# Fitting a minibinder to a helical bundle surface

The site posed a problem of mixed chemistry: a binder had to cover aromatic and aliphatic side chains while also accommodating the small polar groups and charges beside them. The target was a four helix bundle protein from Candidatus Kerfeldbacteria, possibly a single domain of it, and the binder was a helical miniprotein of 94 residues. None of these binders was made or assayed, so all structures and binding effects are predictions.

Target sequence: MKEFKNYKDLDIWKKSFAFGLMIFDLCKKIPDNSVNRVLINQIIRSVTSIAGNIAEGSGASTKKDFINYLNNARKSAIETDNWRVFIFKTNQIASSSKEMLKAKSEEIIRILTTIIKNSKK

Starting binder sequence: SLKELLKRIKELDPSKSARENLRELAELAEKTKEKAKKINKDKGDVVELLINAMEDNLRSNIPERELRKRVRSMQYFLMGLVEAVIEEEEEAEQ

Predicted structure:
Amino acid sequence: MKEFKNYKDLDIWKKSFAFGLMIFDLCKKIPDNSVNRVLINQIIRSVTSIAGNIAEGSGASTKKDFINYLNNARKSAIETDNWRVFIFKTNQIASSSKEMLKAKSEEIIRILTTIIKNSKK
Amino acid sequence: SLKELLKRIKELDPSKSARENLRELAELAEKTKEKAKKINKDKGDVVELLINAMEDNLRSNIPERELRKRVRSMQYFLMGLVEAVIEEEEEAEQ
Repeated sequence: MKEFKNYKDLDIWKKSFAFGLMIFDLCKKIPDNSVNRVLINQIIRSVTSIAGNIAEGSGASTKKDFINYLNNARKSAIETDNWRVFIFKTNQIASSSKEMLKAKSEEIIRILTTIIKNSKK
Repeated sequence: SLKELLKRIKELDPSKSARENLRELAELAEKTKEKAKKINKDKGDVVELLINAMEDNLRSNIPERELRKRVRSMQYFLMGLVEAVIEEEEEAEQ
């Protein structure tokens, strides 16, 4: 039996899951209109893909597959950041929430970039 | 119970199509939402938003390979939500 490494113990997974919850909280606070529904559906898909790809990558059997999963997580984090900007530009969001979400988005992208770079060595 | 739902969420049949698994995951998420709201309304609301995303994907014309990736991501995220609510339920009972 292959013992699966518990992805929930990975710091980057924890940060990505917590970021997902923060994005869901943002989505709950913005008006329910046709433009926002499109943005909400897009950002929910992309933000859940960050943690999901990290979880799958933790079980990868090869270094190549691990790096590929983390690249997909990073792409999803960048996409999430893009939808975050759209939401911020089209809705009234408190400055403290904007700063916190922007900082968390950038942090996750930085961490994934570093992990991918170090994994190629 | 939430523990029984978590088990069923974890045990999606990989031999089924991505669409069949997404339908089943959405059904499990609906049951999860109702139980989660009783324990933590905010997390129940998060499950509801996730269900909306699942339904959007069911209406979409996404290739099987891409849909399978999305189903896995939503499955993992729902598992995390359910585990967090179970922990809250157990702490409240102490």

The starting design met the target through its third and fourth helices. Each mutant was built on the running best and compared with it.

## The flanking lysines and the hydrophobic patch

The first mutation changed binder Glu83 to Gln. The glutamate, on helix 4, had rested against target Lys8 and formed a salt bridge with it. Predicted affinity was essentially unchanged, and the starting design remained the running best. Gln83 only grazed the lysine, which suggested that the ion pair contributed little, as is common where water competes for the charges.

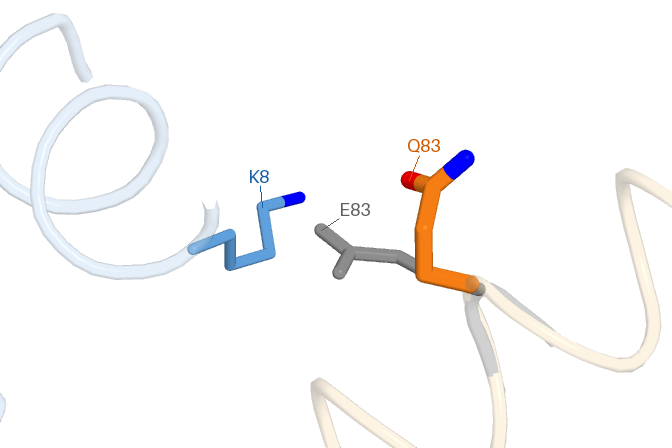
Binder Glu83 to Gln beside target Lys8, with the old side chain in gray, the new one in orange and the target in blue. Here and below, any dashes link polar atoms that lie close in one sampled model; the text goes by what most predictions agree on, which may be fewer bonds.

On helix 3, binder Leu49, which lay against target Phe24 and Lys28, was changed to Trp. Computed binding went down. The indole kept those partners and reached target Cys27, Ile40 and Ile44, and binder Ser73 settled against target Ser49, but binder Leu50 lost its hold on Phe24. The larger ring may have gained its reach by disturbing the packing next door.

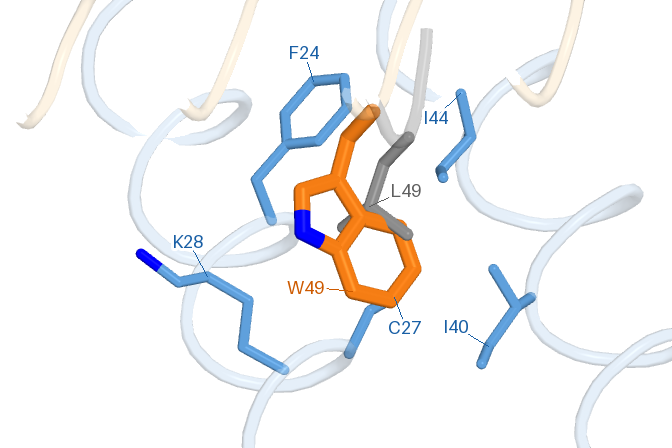
Binder Leu49 to Trp, with target Phe24, Cys27, Lys28, Ile40 and Ile44.

## Helix 4 around target Glu56

Binder Tyr76 to Arg replaced a ring that had lain across target Tyr7, Gly52, Ala55 and Glu56. This mutant came out far behind in the prediction. Arg76 formed a salt bridge with Glu56 but gave up the tyrosine's packing, while binder Ala53 moved against target Ile44. An ion pair was probably poor compensation for leaving a largely nonpolar surface uncovered.

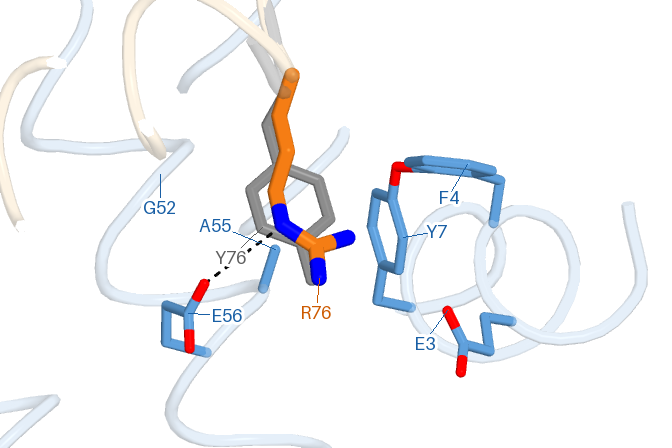
Binder Tyr76 to Arg, with target Phe4, Tyr7, Gly52, Ala55 and Glu56.

A helical turn away, binder Arg72 both leaned on target Glu56 and paired with its charge. With Arg72 mutated to Thr, computed binding stayed about level, and arginine was retained. Threonine still touched Glu56 without the salt bridge, and binder Ser73 gained contact with target Ser49. The positive charge at position 72 appeared dispensable.

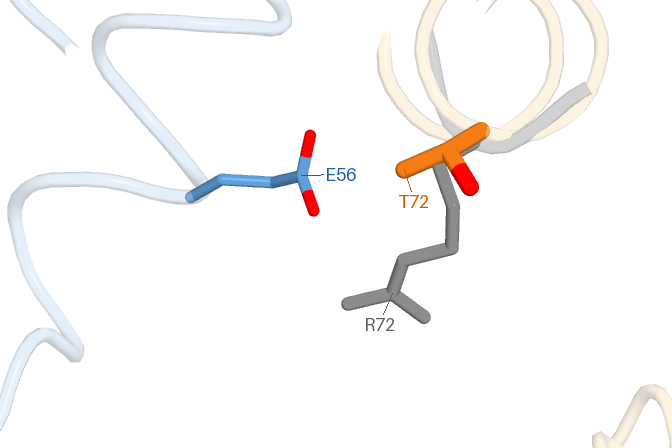
Binder Arg72 to Thr beside target Glu56.

## Near target Arg45 and Asn41

Binder Arg70, on helix 4, lay against target Arg45 despite their like charges. The mutation Arg70 to Lys gave a much lower predicted affinity. Lysine remained close to the positive charge of Arg45 but no longer packed against it. The flat guanidinium groups of arginines can stack, so lysine may have kept the repulsion while losing the contact that offset it.

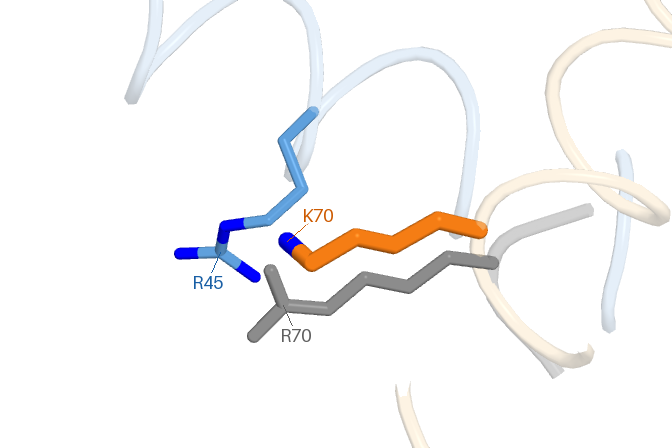
Binder Arg70 to Lys beside target Arg45.

Binder Ala53 to Lys lengthened a helix 3 side chain that had only brushed target Asn41 and Ile44. The mutant was expected to be a weaker binder. Lys53 hydrogen-bonded to Asn41, including its backbone, and packed against Ile44, while binder Asp45 gained a salt bridge with target Lys28. As in the Trp49 mutant, however, binder Leu50 came away from target Phe24. That loss, or the cost of partly burying a charge, may have outweighed the new bonds.

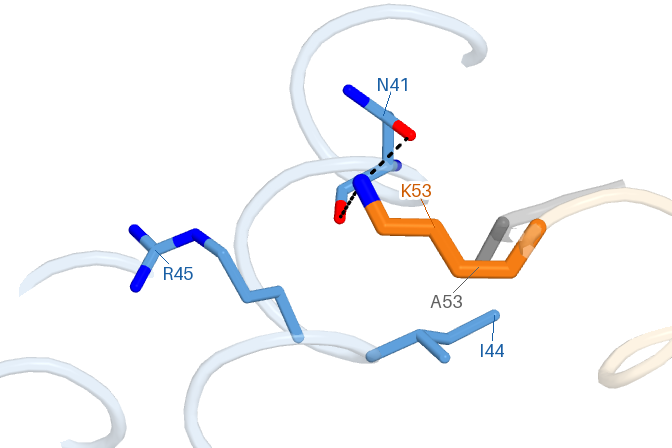
Binder Ala53 to Lys, with target Asn41, Ile44 and Arg45.

## Along the contact face of helix 4

Binder Ser73 sat opposite target Thr48, Ser49 and Gly52, making only marginal contact with them. When Ser73 was changed to His, computed binding went up, and this mutant became the running best. The imidazole packed against Ser49 and Gly52 and hydrogen-bonded to Ser49 and Glu56, although binder Tyr76 lost its own contact with Glu56. Histidine seemed to fill the space over the glycine while placing its ring nitrogens within reach of polar partners on either side.

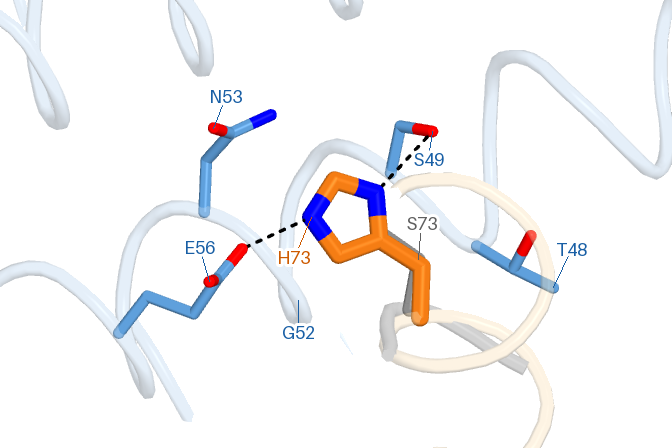
Binder Ser73 to His, with target Thr48, Ser49, Gly52, Asn53 and Glu56.

With His73 in place, binder Gly80, which was scarcely in contact with target Phe17, was mutated to Tyr. Predicted affinity was lower. The new ring lay against target Tyr7, Lys8, Trp13 and Phe17 and hydrogen-bonded to Tyr7, and binder Ala53 gained contact with Ile44. Yet binder Tyr76 lost its packing with Tyr7, Leu81 with Phe17, and Glu83 with Lys8. The tyrosine apparently displaced its neighbors from surface they had already covered.

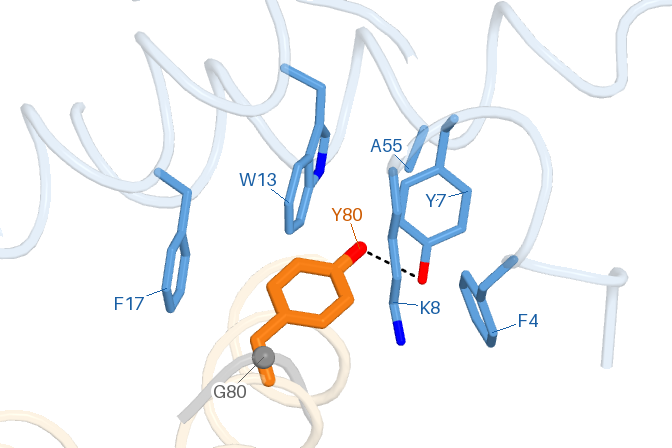
Binder Gly80 to Tyr, with target Tyr7, Lys8, Trp13 and Phe17.

Binder Phe77 to Leu altered a residue seated among target Phe17, Gly20, Leu21, Phe24 and Thr48. Computed binding fell sharply. Leucine still reached Phe17, Phe24 and Thr48 but not Gly20 or Leu21, and binder His73 picked up contact with Thr48. Because glycine leaves a hollow on a helix surface, the full phenyl ring was probably needed to fill this pocket.

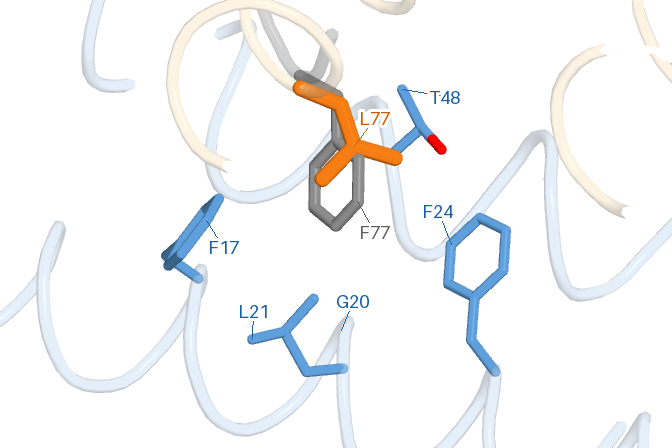
Binder Phe77 to Leu, with target Phe17, Gly20, Leu21, Phe24 and Thr48.

The next mutation was binder Arg72 to Tyr, at a position that in the running best rested against target Glu56. The mutant came out behind in the prediction. Tyr72 hardly reached the glutamate. Since threonine had kept that contact and been tolerated, staying against Glu56 may have mattered more here than carrying a charge.

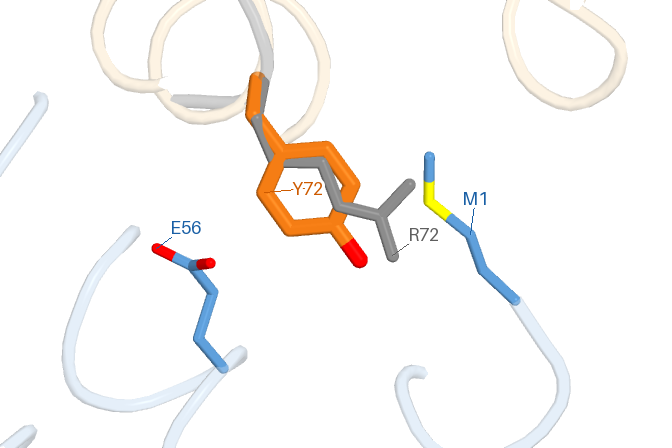
Binder Arg72 to Tyr, with target Met1 and Glu56.

Binder Tyr76, now packed against target Tyr7 and Ala55, was changed to Ile. The result was expected to be a stronger binder, and it became the running best, carrying both His73 and Ile76. Isoleucine kept Tyr7 and Ala55 and added target Phe4, in a loop, and Gly52. A compact, branched hydrocarbon seemed to fit this nonpolar recess better than a long ring did, a reading also consistent with the setback predicted for arginine.

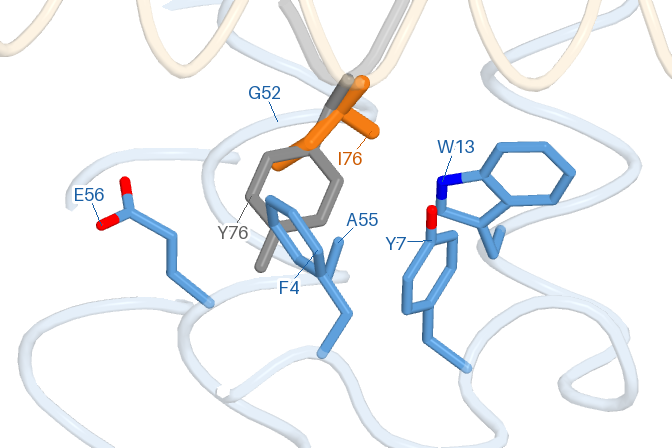
Binder Tyr76 to Ile, with target Phe4, Tyr7, Gly52 and Ala55.

Binder His73 to Thr removed the ring that had packed against target Ser49 and Gly52 and hydrogen-bonded to Ser49 and Glu56. Predicted affinity was far lower. Threonine preserved the packing and the bond to Ser49, but not the bond to Glu56. Elsewhere, binder Phe77 lost target Leu21, while binder Ala53, Met74 and Ile76 gained contacts with Ile44, Arg45 and Glu56, respectively. Like serine, threonine was probably too short to span the site, and the shift at Phe77 may have added to the cost.

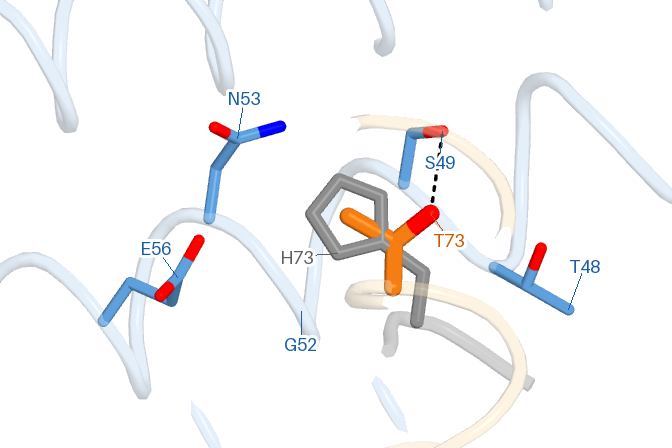
Binder His73 to Thr, with target Thr48, Ser49, Gly52, Asn53 and Glu56.

## The margin and middle of helix 4

Binder Arg68, which had no persistent contact with the target, was mutated to Gln. The prediction showed no real difference, and the running best was kept. Glutamine made no lasting contact either, as would be expected for a position outside the interface.

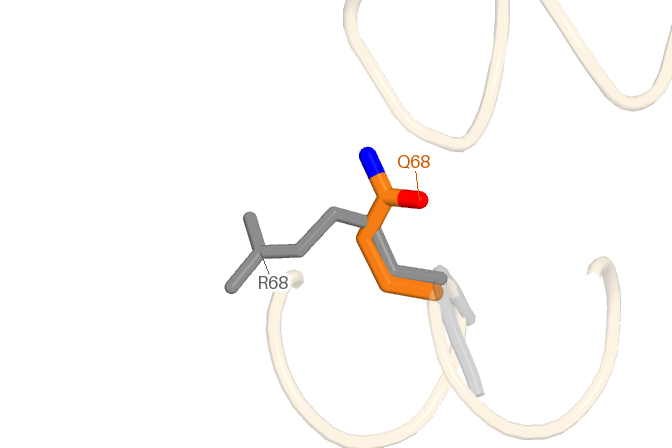
Binder Arg68 to Gln, with no target residue near enough to be drawn.

Binder Ile76 to Phe changed the side chain nestled among target Phe4, Tyr7, Gly52 and Ala55. Computed binding went down. Phenylalanine touched only Tyr7 and Ala55, just as tyrosine had once His73 was present. This suggested that tyrosine's limitation had been the shape of its ring more than its hydroxyl, and that hydrophobicity alone was not enough here.

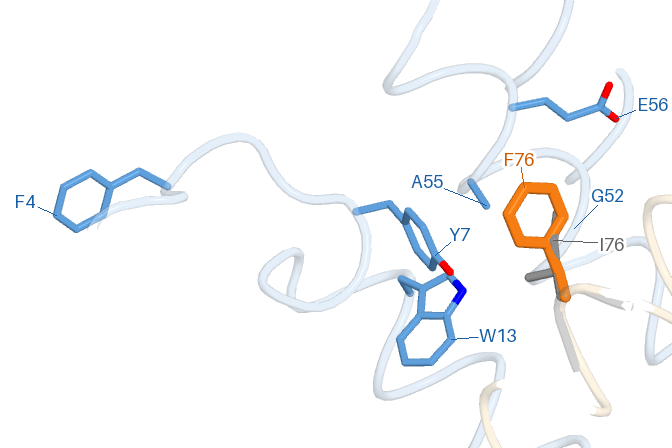
Binder Ile76 to Phe, with target Phe4, Tyr7, Gly52 and Ala55.

Binder Glu66 had no stable partner on the target. Changing Glu66 to Ala left predicted affinity about where it was, and the mutation was not carried forward. Alanine likewise formed no regular contact, so the negative charge seemed to have done little for the interface.

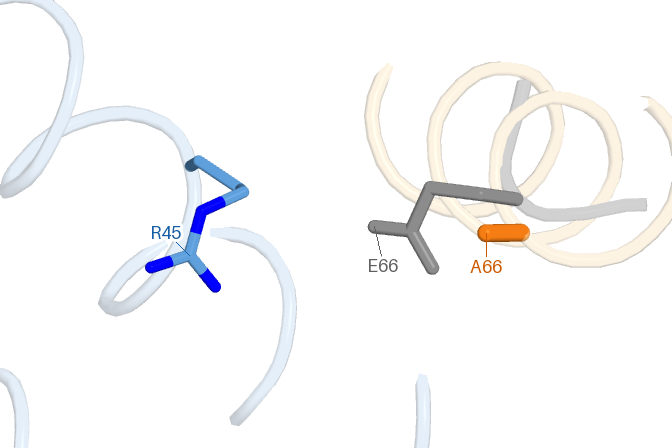
Binder Glu66 to Ala, with target Arg45.

Binder His73 to Arg put a longer, charged side chain in place of the ring that covered target Gly52 and linked Ser49 to Glu56. This mutant was expected to be a much weaker binder. Arg73 packed only against Ser49, lost the hydrogen bonds and formed no salt bridge with Glu56, although binder Asp45 paired with target Lys28 elsewhere. Together with serine and threonine, it suggested that the site called for histidine's particular reach and geometry.

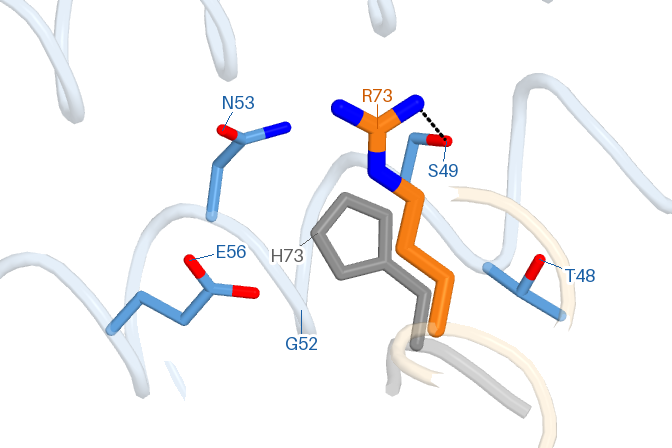
Binder His73 to Arg, with target Thr48, Ser49, Gly52, Asn53 and Glu56.

## What the target wanted from a binder

The best design overall carried two mutations, Ser73 to His and Tyr76 to Ile. It came out far ahead of the start in the prediction, and its interface was modelled with confidence.

Final binder sequence: SLKELLKRIKELDPSKSARENLRELAELAEKTKEKAKKINKDKGDVVELLINAMEDNLRSNIPERELRKRVRHMQIFLMGLVEAVIEEEEEAEQ

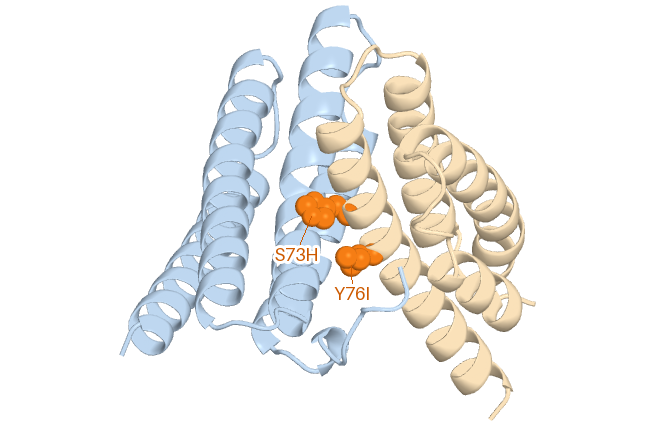
The final complex, with the target in pale blue, the binder in pale orange and the mutated side chains His73 and Ile76 as orange spheres.

The predictions favored an interface carried by helix 4 of the binder. They preferred phenylalanine at 77 to fill the pocket around target Gly20 and Leu21, a branched aliphatic isoleucine at 76 against Phe4, Tyr7, Gly52 and Ala55, and histidine at 73 to bridge Ser49 and Glu56. At 70 they favored arginine, which packed against target Arg45 where lysine did not. On helix 3, binder Val46, Leu49 and Leu50 covered target Phe24, and the designs that kept Leu50 there with modest neighbors fared better than the Trp49 and Lys53 mutants.

The predictions tolerated loss of the charges at binder positions 66, 68, 72 and 83, though not a tyrosine at 72. They disfavored arginine or an aromatic ring at 76, a smaller hydrophobe at 77, and large side chains at 49, 53 or 80, where new contacts came at the expense of existing ones. Above all, they favored side chains that fitted the available space while leaving their neighbors' key packing intact.